Designing a minibinder for a Flavobacterium LprI-like protein

How do we cover a surface where greasy and charged groups sit side by side? Our target, the lysozyme inhibitor LprI-like N-terminal domain-containing protein from Flavobacterium, presents helices with aromatic and aliphatic side chains among lysines, carboxylates and amides. A binder has to shield the nonpolar patches while leaving each polar group a partner or access to water.

Here is the target: MKNKLVMNKKIIFIVTFFNCLTCFSQIAKTINKLDIEHQKCLDNVNNNMANCTFEFYTKMDNLLNTTYKSIKLKLNKTEQQKLKKMQIVWLKKRVEYFKKTEKETAEELDGDNSSQDYKMICTNENAIFVKNRIIELDKIYRK

And here is our starting minibinder, 65 residues long: SIEETLRRQVDDSLAAYIDGDDEDDDAIRELNEEQSARMLRFMEGMLDDDNGEARIFRRRNNARR

Predicted complex (target, then binder):
Amino acid sequence: MKNKLVMNKKIIFIVTFFNCLTCFSQIAKTINKLDIEHQKCLDNVNNNMANCTFEFYTKMDNLLNTTYKSIKLKLNKTEQQKLKKMQIVWLKKRVEYFKKTEKETAEELDGDNSSQDYKMICTNENAIFVKNRIIELDKIYRK
Amino acid sequence: SIEETLRRQVDDSLAAYIDGDDEDDDAIRELNEEQSARMLRFMEGMLDDDNGEARIFRRRNNARR
């Protein structure tokens, strides 16, 4: 009779432990899924590659916003003010990063600033810049 | 379709309601909206048409794999 209770407690412990591990890496898993989806989109010959990369950027931008909001909900007022100031600074850095990427990519492509190659390279670099911020926020506030 | 348009309008309104529960975040919302509009304009004309040549992007992407 009591062996059944012991097995049930082991099962509950394993499920609880597994859930903690999945929560522990949830942002990283989502980022990895988005990276895989982007590559699969690019590899499908029926897809518009520019659309694939714009979706990748948009999904990373959306994930940044949900990550920021999720962190904010866990913080007190003082910490929320610090997060807000840091995020505004970063959002302005993103504007400047995109401008820099546009300039440097055009130079690498001998003045091309209108081709699909040019626009996809710029958009992909901007998406990676956003991805790196999501990872940074997750590392700072994941406790 | 009209149904899809209305659903999108409702979804946009709900997102704004949730995000607008704290006026301190208005600056973040405005910066995000401005960047999203900028990226859409940047990619305008590329999203609906047949693929052009993306040979350089493809080469860089393959080198990362």

All structures and shifts in binding here come from computation, not measurement. Each trial alters the best design so far, which we call the template, and is compared with it.

Trial 1. We begin with I28L in helix 2 and R58I in helix 3, and the result is expected to be a weaker binder. Leucine 28 keeps the target's K84 and I88 but loses Y68, Q87 and L91. Isoleucine 58 gives up arginine's salt bridge to target D43, its hydrogen bond to the L42 backbone and its packing against M49. The whole binder also shifts, and we cannot divide the blame between the changes.

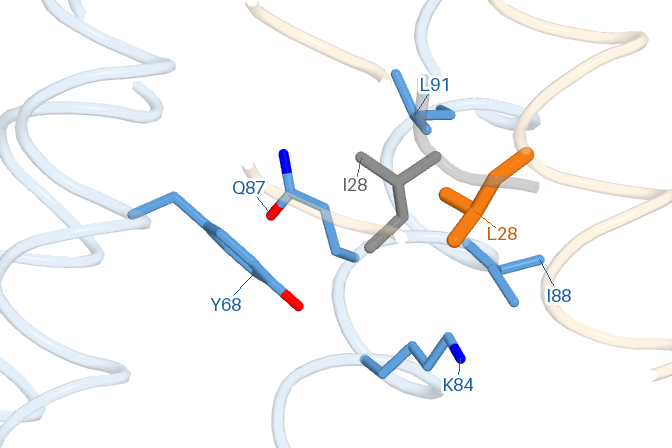
I28L beside target Y68, K84, Q87, I88 and L91, with the old side chain gray, the new one orange and target residues blue. The close-ups each come from a single predicted structure, whose polar contacts are dashed; the text counts only contacts that most of the models share.

Trial 2. Pairing D22L in helix 2 with N51S in the loop after it leaves predicted binding about the same. Aspartate's salt bridge to target K72 disappears, as do asparagine's hydrogen bonds to the target backbone at N47 and M49. Neither replacement finds a lasting partner, so the contacts don't explain this tolerance. We keep the template.

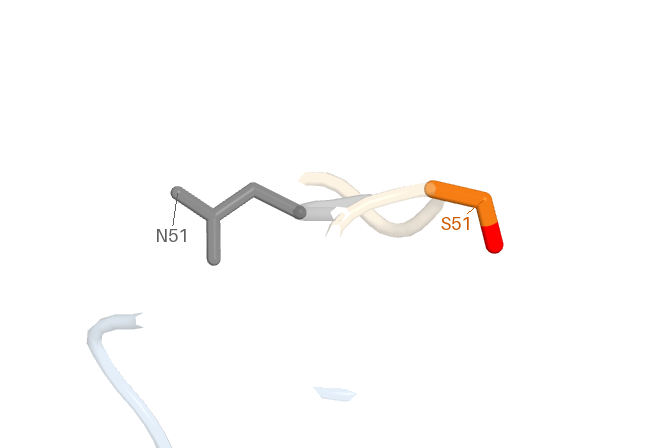
N51S, with the old binder superimposed on the new pose.

Trial 3. Now take F42V, in helix 2. This is expected to be a far stronger binder, and it becomes the template. Valine still lies against the target's F98, E102, Y118 and K119, though it loses C122 and a backbone hydrogen bond to K119. Meanwhile the binder's helix 1 engages: I2 and T5 meet target F54, and Q9 hydrogen-bonds to the backbone of target T58, while binder D25 and I28 shed some contacts. Perhaps removing the bulky ring lets both helices settle onto the surface.

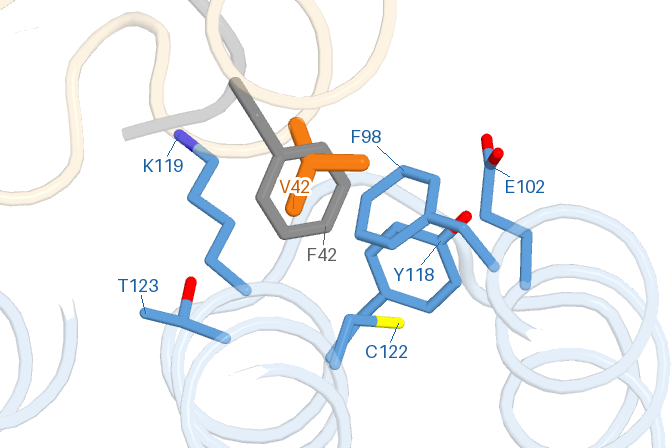
F42V among target F98, E102, Y118, K119, C122 and T123.

Trial 4. With L47Y, in the loop after helix 2, we expect a weaker binder. Leucine nestles against the target's A50, N51 and F54. Tyrosine hydrogen-bonds to target N51 but loses A50 and F54, suggesting that the new bond is poor payment for that nonpolar fit. Leucine stays.

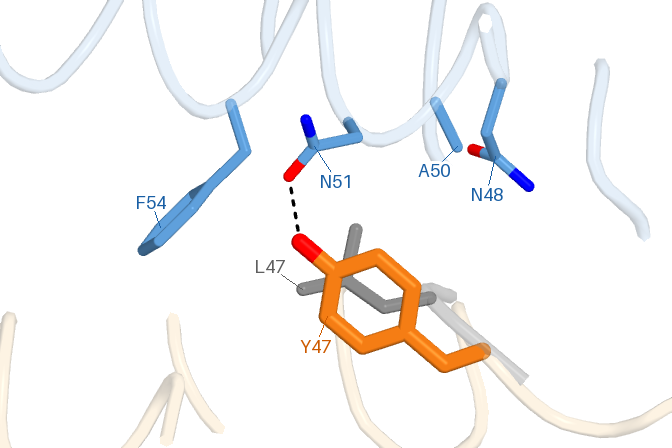
L47Y beside target N48, A50, N51 and F54.

Trial 5. R64L, near the end of helix 3, is expected to bind much as the template does. Arginine pairs with target E125, whereas leucine holds on to nothing. Binder R60 also reaches E125, which may make this salt bridge dispensable. The change is set aside.

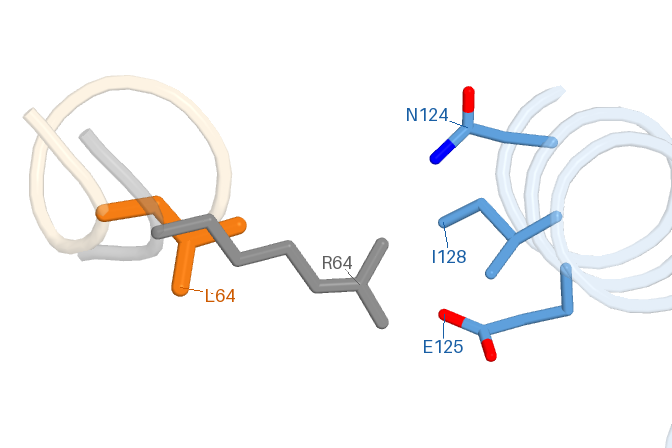
R64L with target N124, E125 and I128.

Trial 6. At the start of helix 3, R55A makes no real difference to predicted binding, and the template stands. This position hydrogen-bonds to target D117 through its backbone, which alanine can do just as well.

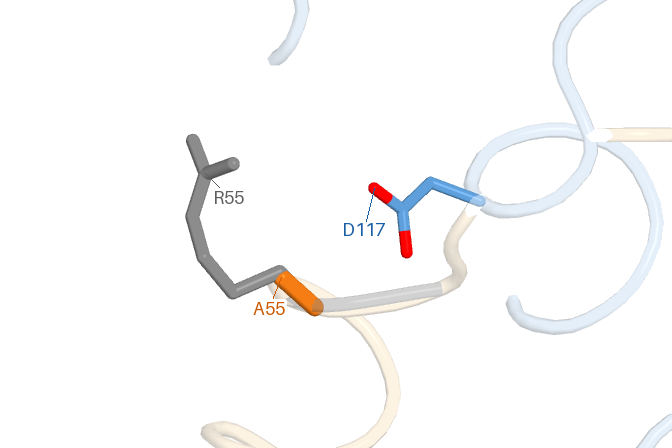
R55A next to target D117.

Trial 7. What about R55K? It is expected to be neither stronger nor weaker, and we leave it behind. The backbone bond to target D117 persists. With alanine and lysine faring alike, side-chain length and charge seem to matter little here.

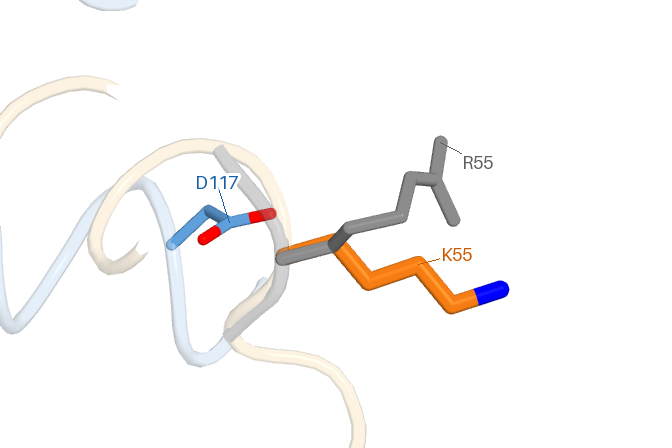
R55K next to target D117.

Trial 8. Moving to helix 1, Q9N gives a binder of similar predicted strength. Glutamine hydrogen-bonds to the target's N62 and T58 backbone, while the shorter asparagine bonds to D61 instead. Binder V42 loses some packing as Q35 and R38 gain some, so the exchanges may balance. We retain glutamine.

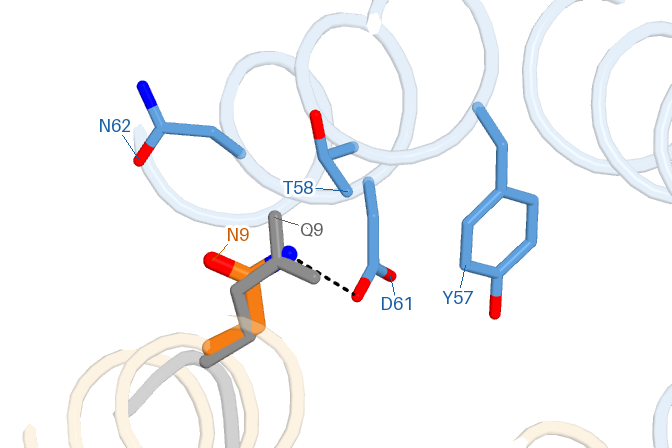
Q9N among target Y57, T58, D61 and N62.

Trial 9. M39S, in helix 2, is expected to bind about equally well. Methionine rests against the target's Y57, F98, T123 and N126, while the small, polar serine only grazes Y57 and F98. Binder Q35 picks up contact with F98, but the contacts don't really explain why so much packing can go. The template keeps methionine.

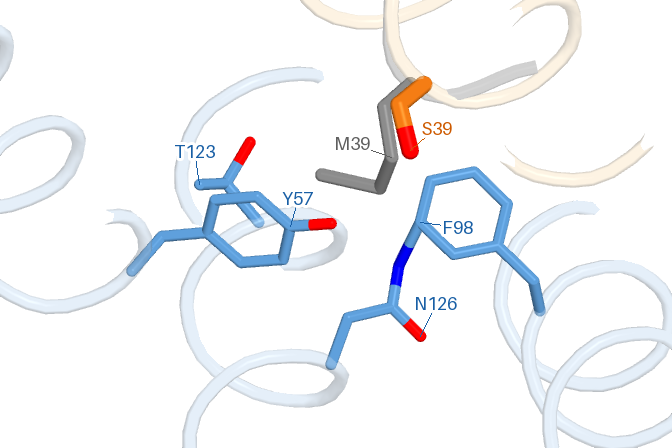
M39S facing target Y57, F98, T123 and N126.

Trial 10. For I56R, in helix 3, predicted binding is essentially unchanged. Arginine preserves the packing against target L109 and D117 and the backbone bond to D117. It loses target I121 and adds a hydrogen bond to the E108 backbone. Its hydrocarbon stem plausibly stands in for isoleucine, which remains in the template.

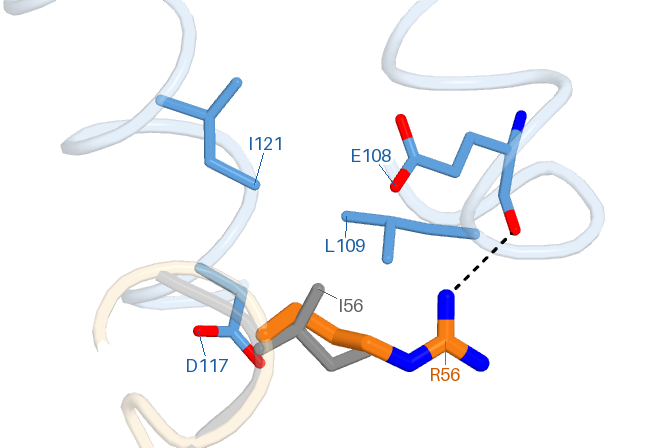
I56R with target E108, L109, D117 and I121.

Trial 11. Combine Q35A in helix 2 with D49G in the following loop, and we expect a stronger binder. Both changes join F42V in the template. Glutamine 35 leans on target R94, whereas alanine meets the ring of F98. Glycine 49, like aspartate, only brushes target N48, and now Q116 too. Nearby, binder L47 gains a backbone hydrogen bond to target N48, and binder E53 reaches target Q116, although the salt bridge from binder E34 to target K99 is lost. Alanine may favor the helix and glycine may ease the loop, but neither is tested alone.

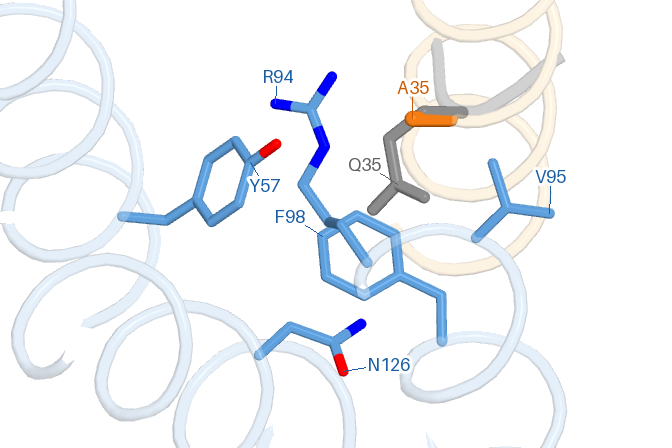
Q35A among target Y57, R94, V95, F98 and N126.

Trial 12. In the same loop, G45W is expected to be a comparable binder. Glycine makes only glancing contact with target Q116 and K119, and tryptophan does no more. The large ring apparently finds no pocket to fill, and we do not keep it.

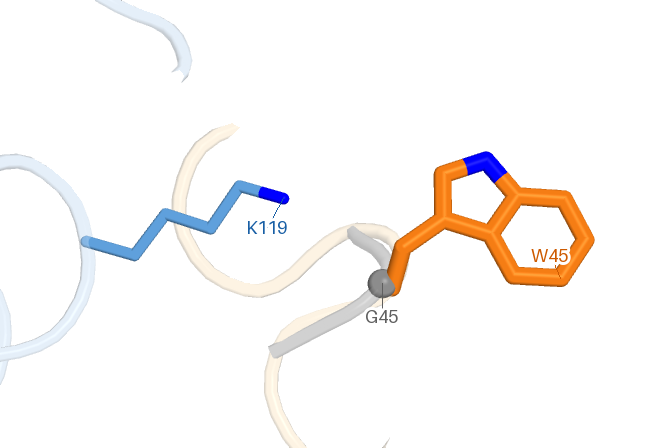
G45W near target K119.

Trial 13. The loop changes M46W and N51L together are expected to make a weaker binder. Methionine 46 fits among target A50, F54, K119 and M120, while tryptophan lies against target N48 and N51 instead. At binder position 51, leucine gives up the hydrogen bonds to the target's N47 and M49 backbone and moves to Q116 and K119. The loop seems to rearrange. Trial 2 tolerates losing those bonds, which points toward tryptophan, but only as a suspicion. The template stands.

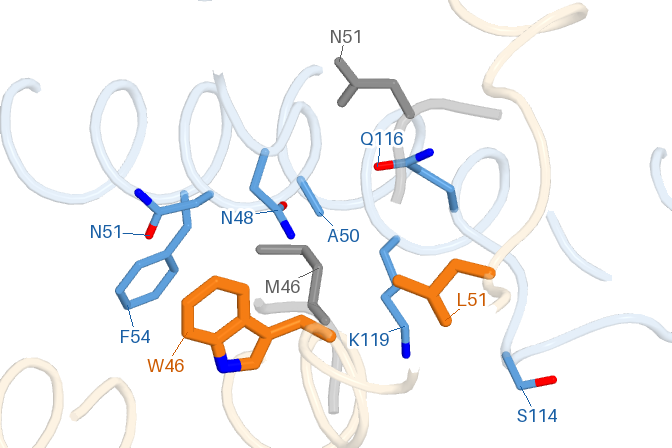
M46W and N51L with target N48, A50, N51, F54, Q116 and K119.

Trial 14. N61L, in helix 3, leaves expected binding where it is. A hydrogen bond to target Q39 gives way to nonpolar contact with target L42. That looks like an even trade, and asparagine stays.

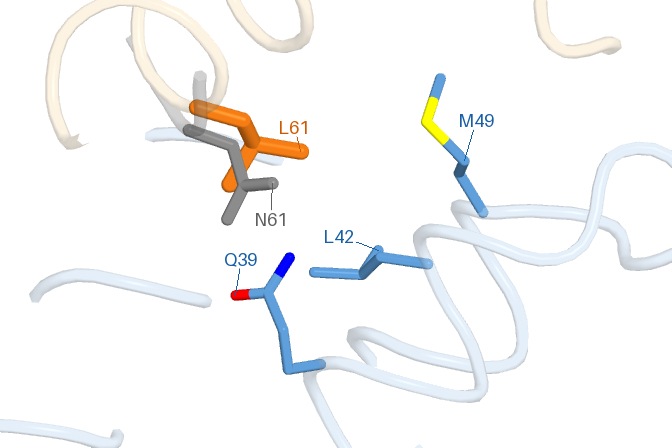
N61L beside target Q39, L42 and M49.

Trial 15. With I18K, in the loop after helix 1, we expect about the same strength. Isoleucine just skims target K72, and lysine hydrogen-bonds to it through the backbone. The new charge finds no salt bridge, and binder S13 loses its bond to target N65, perhaps cancelling any gain. We pass on this change.

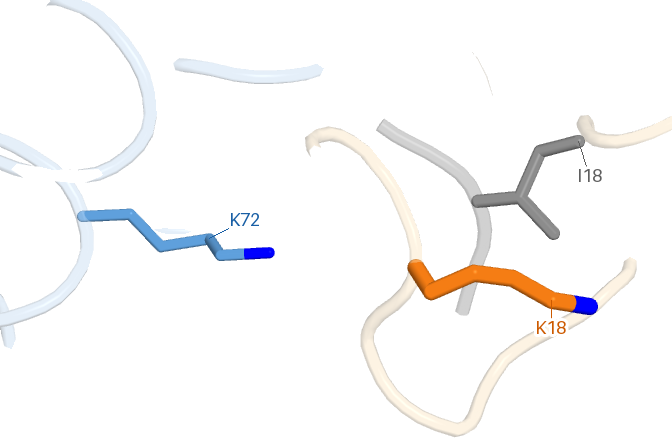
I18K near target K72.

Trial 16. R64P is predicted to bind on a par with the template, which we keep. As with leucine, the salt bridge to target E125 goes and nothing replaces it. Proline usually disrupts a helix, but this close to the chain's end there is probably little to disrupt.

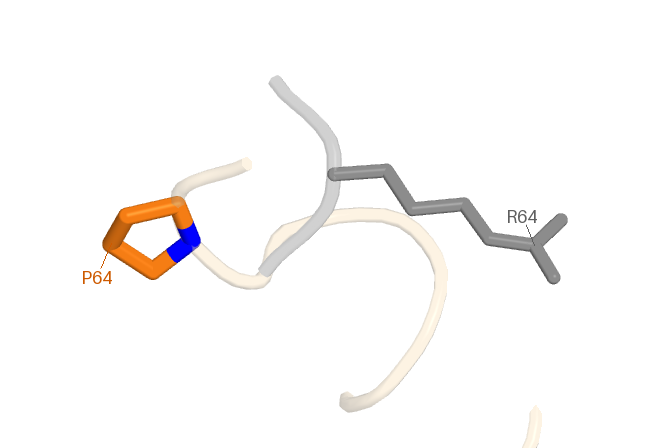
R64P, with the old binder superimposed on the new pose.

Trial 17. S13Y in helix 1 and N32V in helix 2 yield no appreciable change in expected binding. Serine's hydrogen bond to target N65 gives way to tyrosine's bonds to D61 and R94, with packing against L64. Valine drops asparagine's bond to target R94 and touches L91, which binder Y17 and I28 now release. Partners seem to be handed around with little net gain, and neither change is kept.

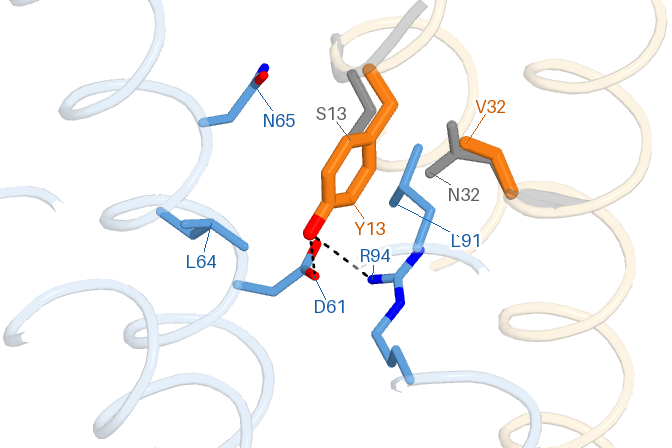
S13Y and N32V among target D61, L64, N65, L91 and R94.

The best design overall carries F42V, Q35A and D49G. It is expected to be a far stronger binder than the start, and its interface is modelled with confidence.

Here is its sequence: SIEETLRRQVDDSLAAYIDGDDEDDDAIRELNEEASARMLRVMEGMLDGDNGEARIFRRRNNARR

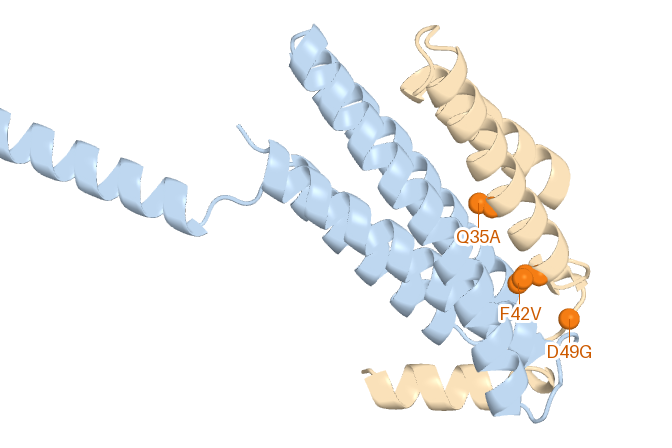
The final complex, with the target pale blue, the binder pale orange and side chains that differ from the start as orange spheres.

So what does this target want? In binder helix 2, the predictions most clearly favor compact valine over phenylalanine at 42, with helix 1 lying against target F54 and T58. They also favor alanine at 35 and glycine at 49, taken as a pair. Aliphatic side chains supply much of the modelled packing: binder I28 against target I88 and L91, and binder M46 and L47 around target A50 and F54. Binder positions 55 to 57 hold target D117 through their backbone, and binder F57, never varied, covers target L42, M120 and I121.

The predictions argue against large aromatic rings at binder positions 42 and 47, and possibly 46, and against replacing I28 and R58 together. They are indifferent to the changes tried at positions such as 45, 55, 61 and 64, and even at the well-packed 39. What they favor overall is a close fit from modest side chains along helix 2 and the loop that follows it.